# A nanobody against Burkholderiales BamE

The surface covered by this nanobody took in a short helix, neighboring strands and loops toward the C-terminus of BamE, an outer membrane protein assembly factor from Burkholderiales. All structures and binding effects here are model predictions, not experimental findings.

Target sequence: MLCACILAGCAAMTPPQAGQPQVAVLAHWGAPSGRYALADGAERLEYANGPFGRMTWMVDVGRDGRVQAVQQVLNEAHFADFAARVVGLSPAQVLLELGRPAERRQLGWLGGALWSWRYPTNDCLWFQVSFDNEGHASAASYGIDPSCDQPNDSNRN

Starting nanobody: QVQLQESGGGLVQSGGSLRLSCAASRNLSRFVLMGWYRQAPGNQRELVASIISSGITNYVDSVKGRFTISRDIAENTVYLQMNSLNPEDTAVYYCKGFFRDGSRYRSYWGKGTQVTVSS

Numbering runs sequentially along each chain, without an antibody scheme. Initially, the binder's CDR1 lay against target Leu125 and Tyr142, CDR2 reached Glu76 on the helix, and CDR3 met Asp123, Cys124 and Ile144. Every change was made in the binder and judged against the parent sequence, the best design up to that point.

## 1. N58M and D101Y

Together, N58M and D101Y increased predicted binding. In CDR2, Asn58 had rested on target Ser141 and Tyr142, whereas methionine reached Ala83, Phe127 and Tyr142, a nonpolar patch that plausibly suited it. Position 101 in CDR3 had no stable contact before or after, and binder Arg104 left target Asp153. Neither change could be credited alone, and both were carried forward.

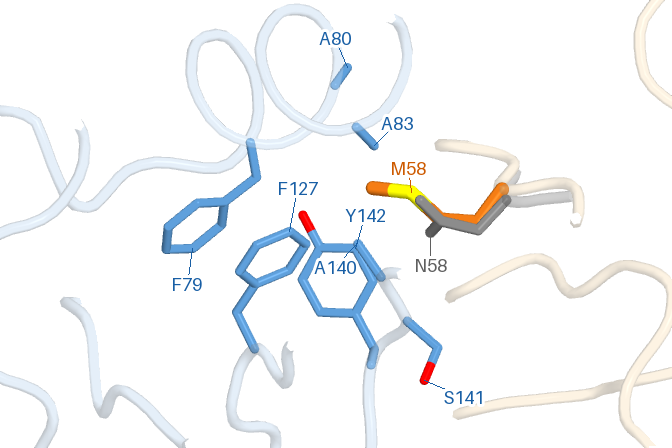
N58M near target Ala83, Phe127 and Tyr142, with the old side chain gray, the new one orange and target residues blue. In every panel, a dashed line is a polar contact in that particular model; the text follows the consensus of the predictions, so the two can differ.

## 2. R100N and Y105H

Carrying R100N and Y105H in CDR3, the binder was predicted to bind worse than the parent sequence. Asparagine lost Arg100's salt bridge to target Asp123 and its hydrogen bond to the Asn122 backbone. Histidine still touched target Cys124 but lacked the tyrosine's hydrogen bond to that backbone. Either loss could have mattered.

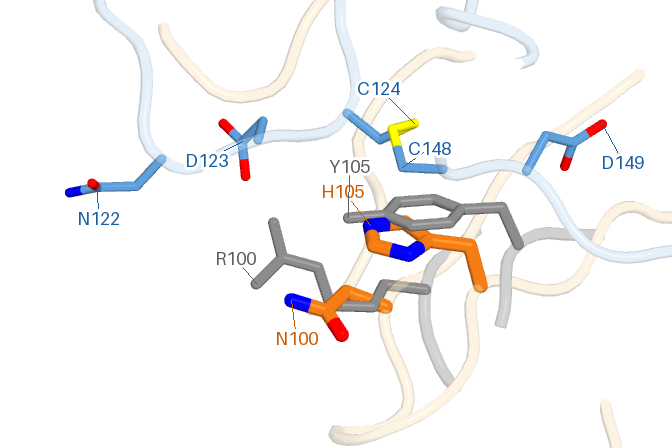
R100N and Y105H beside target Asn122, Asp123 and Cys124.

## 3. F98L

F98L was a large predicted improvement and entered the parent sequence. Both side chains at this CDR3 position leaned on target Ile144, but with leucine the pose shifted. Binder Arg30 gained a hydrogen bond to the target's Asn157 backbone, Ile56 settled against Glu76, and Met58 reached Ala80. The smaller side chain apparently allowed a better seating, worth losing the polar links of binder Arg100 to Asn122 and Asp123 and of Tyr105 to Cys124.

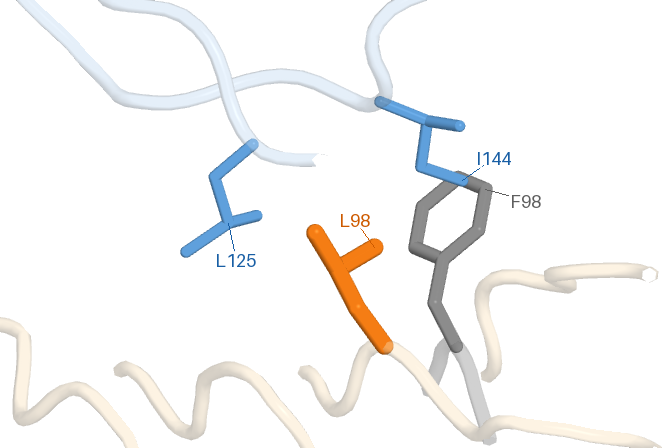
F98L with target Leu125 and Ile144.

## 4. R26Y

R26Y was computed to be strongly unfavorable for binding. Arg26 in CDR1 had only grazed target Arg156 and Asn157, and tyrosine found no lasting partner. Binder Arg30, Ile52 and Tyr101 lost contact with target Asn157, Leu125 and Asn155, respectively. Arginine may have supported the loop's placement, since its own contacts hardly explained so large an effect.

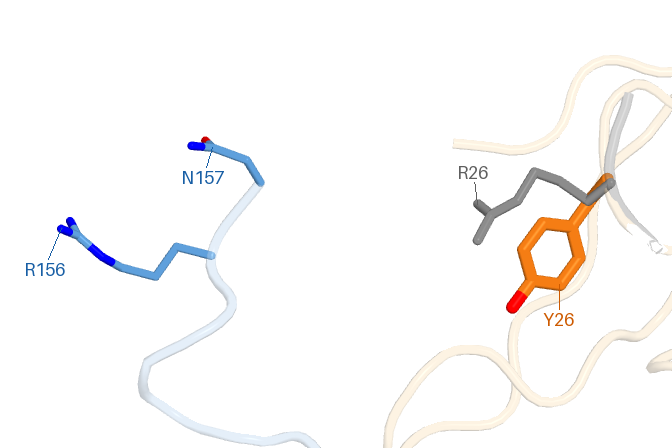
R26Y near target Arg156 and Asn157.

## 5. R26Y and M58N

The mutant with R26Y and M58N was predicted to engage the target far less strongly than the parent sequence. It could not be placed reliably, so its contacts were unknown. Asparagine seemed a poor substitute for methionine against target Ala80, Ala83, Phe127 and Tyr142, but R26Y had been very damaging by itself.

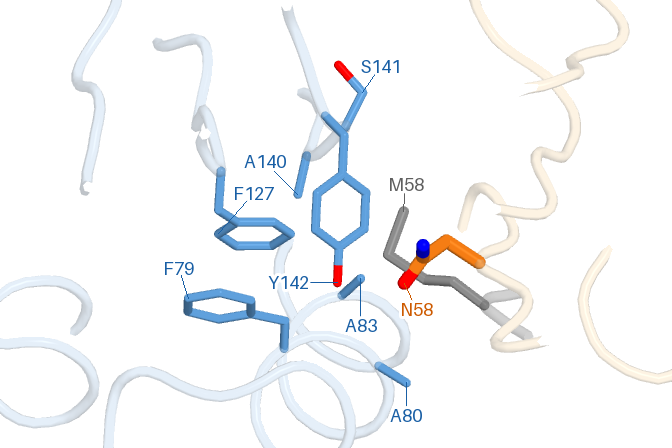
M58N with target Ala80, Ala83, Phe127 and Tyr142.

## 6. L33I

L33I made the nanobody a much poorer predicted binder. This CDR1 residue still met target Tyr142, yet binder Arg30 lost Asn157, and Tyr101 lost Asn155 and Arg156. Isoleucine branches closer to the backbone than leucine, which may have disturbed the loop and loosened the hold on the target's tail.

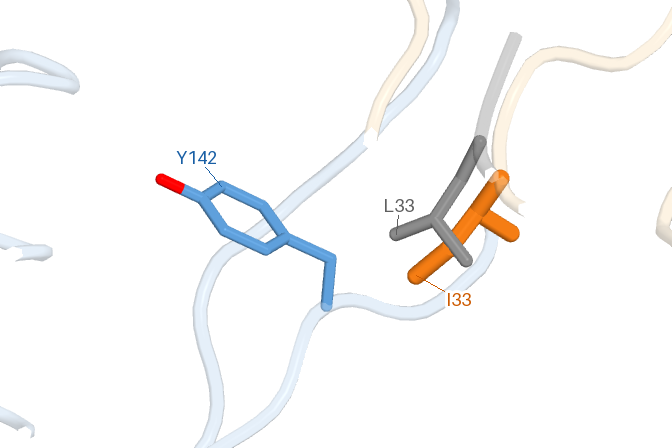
L33I against target Tyr142.

## 7. I52L and Y59M

Predicted binding decreased with I52L and Y59M in CDR2. Leu52 kept target Glu76 and Tyr142 but gave up Leu125, while position 59 stayed at the fringe of Ala83 and Ala84. Binder Met58 came off Tyr142, and Arg30 and Tyr101 lost tail contacts. This suggested a poorer fit, though either change could have been responsible.

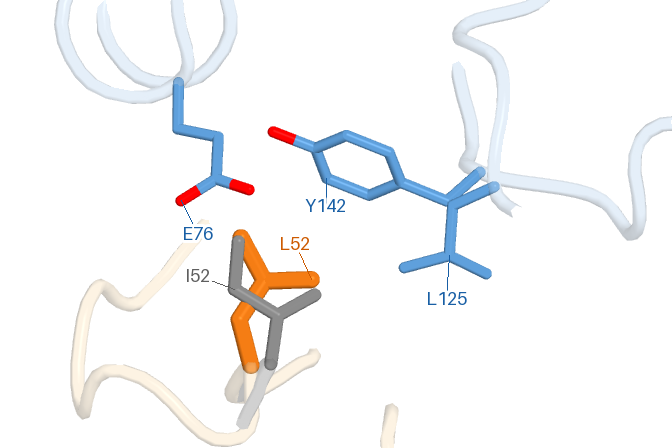
I52L among target Glu76, Leu125 and Tyr142.

## 8. S103P

With S103P, the binder was expected to bind worse than the parent sequence. Ser103 in CDR3 had hydrogen-bonded to target Asp153 through both backbone and side chain, and had nestled against Gln150. Proline kept only the backbone bond to Gln150, and other links to the tail fell away. Its lack of an amide hydrogen or polar side chain was the likely cause.

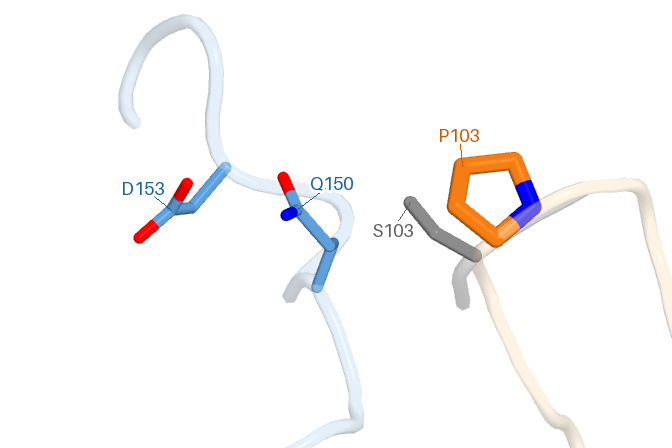
S103P beside target Gln150 and Asp153.

## 9. Y101L

Y101L was a predicted setback. In the shifted pose, Tyr101 lay along target Asn155, Arg156 and Asn157. Leucine made no persistent contact, and binder Arg104 lost its hydrogen bond to the Asn155 backbone. A broad ring with a polar tip probably suited this hydrophilic tail better than a short aliphatic group.

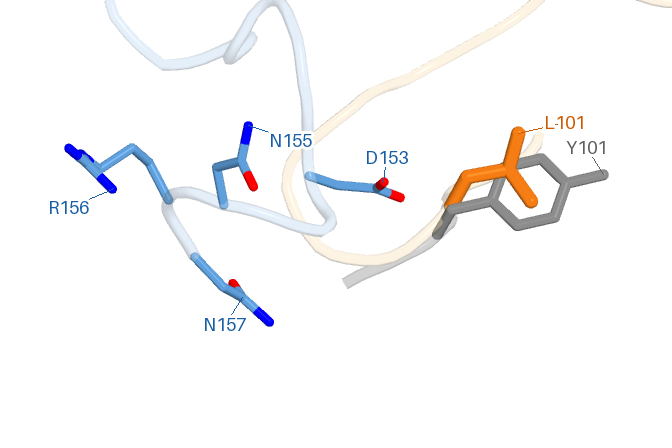
Y101L near target Asn155, Arg156 and Asn157.

## 10. S54G and M58T

S54G with M58T was highly unfavorable for predicted binding, and no trustworthy pose emerged. Glycine removed the CDR2 hydroxyl that had bonded to target Glu76, and threonine was probably too short to span the patch from Ala80 to Tyr142. Their separate costs were unknown.

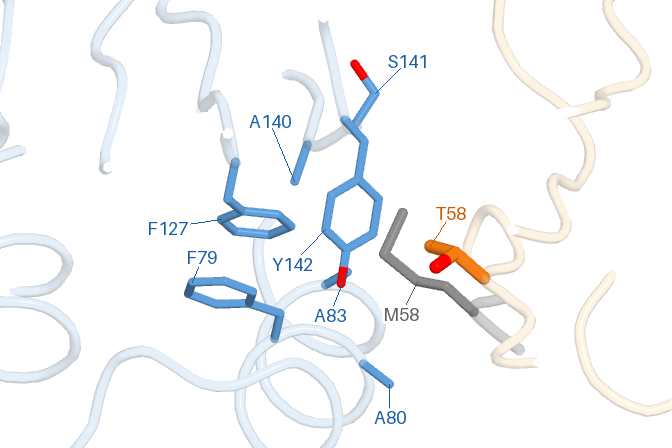
M58T with target Ala80, Ala83, Phe127 and Tyr142.

## 11. I52V and T57A

The I52V and T57A mutant was modelled as engaging the target more strongly, and it became the parent sequence. Val52 kept target Glu76 and Tyr142 while releasing Leu125, and Ala57 only brushed Ala80, as threonine had. Binder Ile56 gained contact with Ala77. Trimming one or both side chains may have let CDR2 settle against the helix.

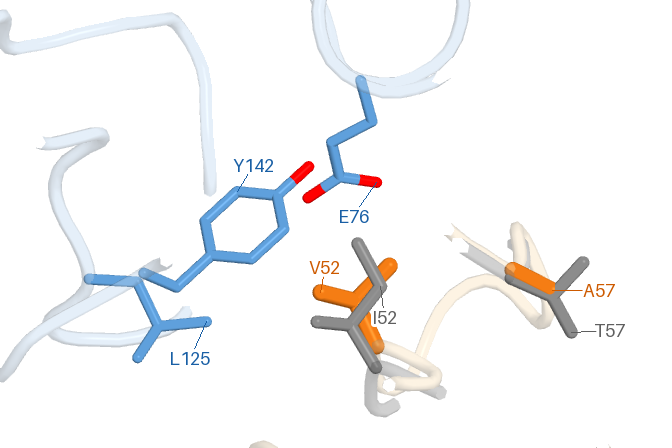
I52V and T57A, shown with target Glu76, Leu125 and Tyr142.

## 12. S50Y and M58W

S50Y and M58W together made a far poorer predicted binder, with no dependable placement. Ser50 in CDR2 had only skimmed target Tyr142, which Met58 also contacted. Large rings at both positions may have overcrowded that surface.

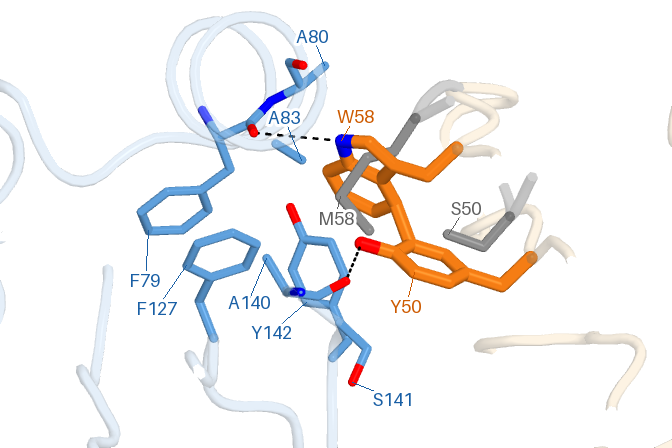
S50Y and M58W near target Phe127, Ser141 and Tyr142.

## 13. L33F and A57L

L33F and A57L lowered predicted binding. Phe33 stayed on target Tyr142, and Leu57 remained marginal to Ala80. Binder Tyr37 gained a hydrogen bond to Ser141 and Leu98 reached Gly143, but Ile56 and framework Lys64 left the helix, and Arg30 lost Asn157. Added bulk at either position may have traded useful contacts for less valuable ones.

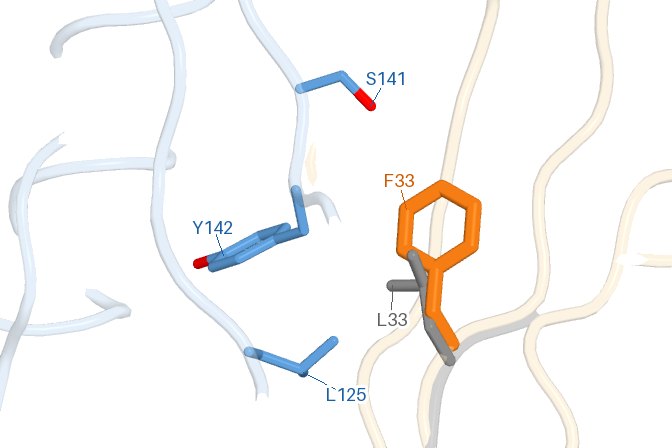
L33F with target Leu125, Ser141 and Tyr142.

## 14. L33P and G102S

Carrying L33P and G102S, the binder was predicted to fall below the parent sequence. Pro33 touched target Leu125 instead of Tyr142, and Ser102 in CDR3 lost the glycine's faint contact with Asp153 and Asn155. Binder Tyr105 regained its hydrogen bond to Cys124, but Arg30, Val32 and Met58 lost Asn157, Leu125 and Phe127, respectively. Either change could have altered a loop's shape.

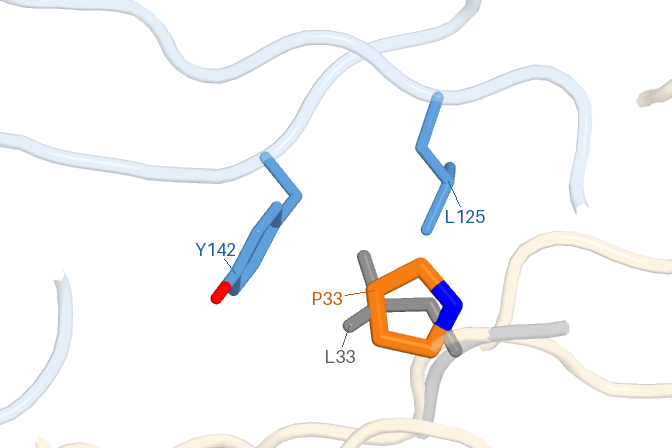
L33P beside target Leu125 and Tyr142.

## 15. V52L

V52L was a setback for computed binding. Leucine touched target Glu76 and Tyr142 just as valine had, but binder Ile56 lost Ala77. With position 52 now isolated, the result suggested that a compact, β-branched side chain let CDR2 approach the helix more closely.

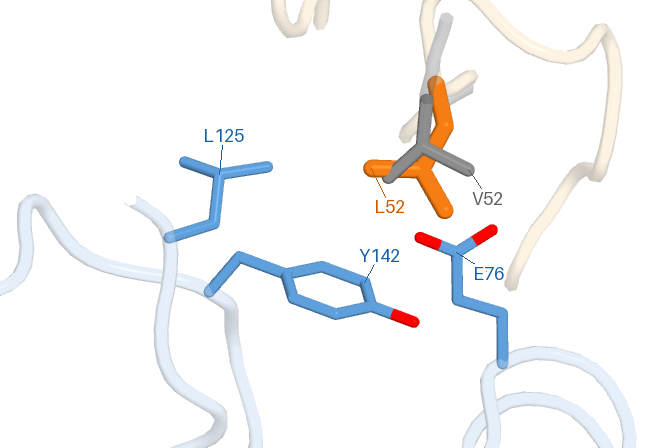
V52L among target Glu76, Leu125 and Tyr142.

## 16. Y105F

Y105F was roughly neutral for predicted binding and was not kept. Phenylalanine preserved the packing against target Cys124, Ile144 and Asp149, along with the backbone hydrogen bond to Asp149, and added Asp123. Binder Arg100 regained its bond to Asn122, and Arg104 moved away from the like-charged Arg156. The hydroxyl appeared dispensable in this pose.

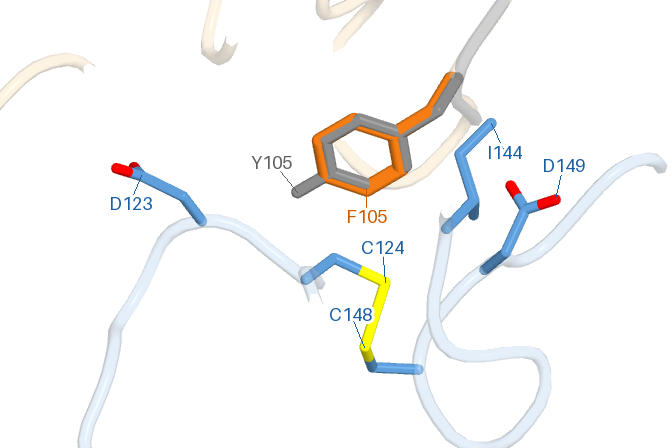
Y105F with target Asp123, Cys124, Ile144 and Asp149.

## 17. S103H and R104G

The S103H and R104G mutant was predicted to engage the target about as strongly as the parent sequence, which stayed in place. Histidine reproduced the serine's interactions with target Gln150 and Asp153. Glycine gave up Arg104's packing on Pro151 and its bond to the Asn155 backbone, and binder Tyr101 lost Asn157. Removing a positive charge near target Arg156 may have offset those losses.

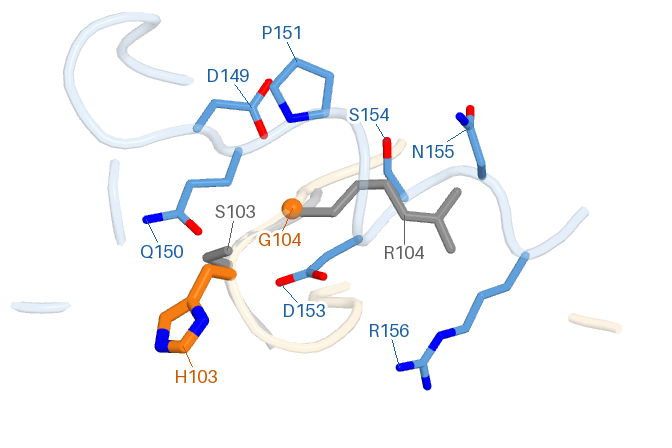
S103H and R104G along target Gln150, Pro151, Asp153, Asn155 and Arg156.

## 18. S50Y

S50Y alone made the nanobody a poorer predicted binder. Tyrosine hydrogen-bonded to target Ser141 and packed against it and Tyr142, far more than serine had done. However, binder Met58 lost Phe127 and Arg30 lost Asn157, so the ring seemed to displace better interactions. A pose survived here, implying that M58W had contributed to the larger drop in mutant 12.

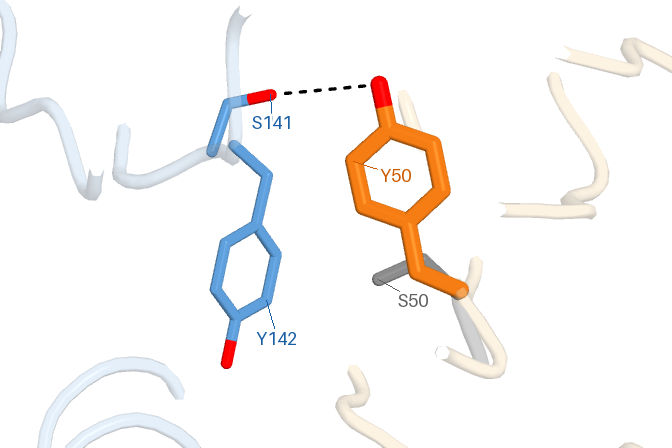
S50Y against target Ser141 and Tyr142.

## What the target wants from a binder

The best design was mutant 11, carrying I52V, T57A, N58M, F98L and D101Y. It was predicted to bind far better than the starting nanobody, with a confidently modelled interface.

Final sequence: QVQLQESGGGLVQSGGSLRLSCAASRNLSRFVLMGWYRQAPGNQRELVASIVSSGIAMYVDSVKGRFTISRDIAENTVYLQMNSLNPEDTAVYYCKGLFRYGSRYRSYWGKGTQVTVSS

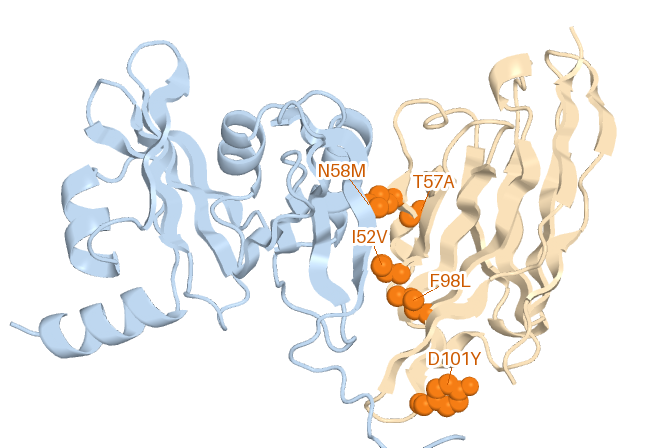
The final complex, with the target pale blue, the binder pale orange and side chains that differ from the start as orange spheres.

On the target's helix and strands, the predictions favored moderately sized nonpolar binder residues: Leu33 on Tyr142, Leu98 on Ile144, a compact Val52 between Glu76 and Tyr142, and a flexible Met58 across Ala80, Ala83, Phe127 and Tyr142. Replacements for Met58 were tested only alongside other changes. Binder Ser53 and Ser54 supplied hydrogen bonds to target Asp123 and Glu76.

Along the target's loops and tail, they favored tyrosine at binder position 101, a hydrogen-bonding side chain at 103 facing Asp153, and tyrosine or phenylalanine at 105. Binder Arg30's bond to the Asn157 backbone disappeared in many of the weaker mutants.

The changes to avoid were tyrosine at 26 or 50, isoleucine at 33, leucine at 52 or 101, proline at 103 and a return to phenylalanine at 98. Overall, the predictions favored side chains that let the binder hold helix and tail at once over those that added local contact at the expense of that fit.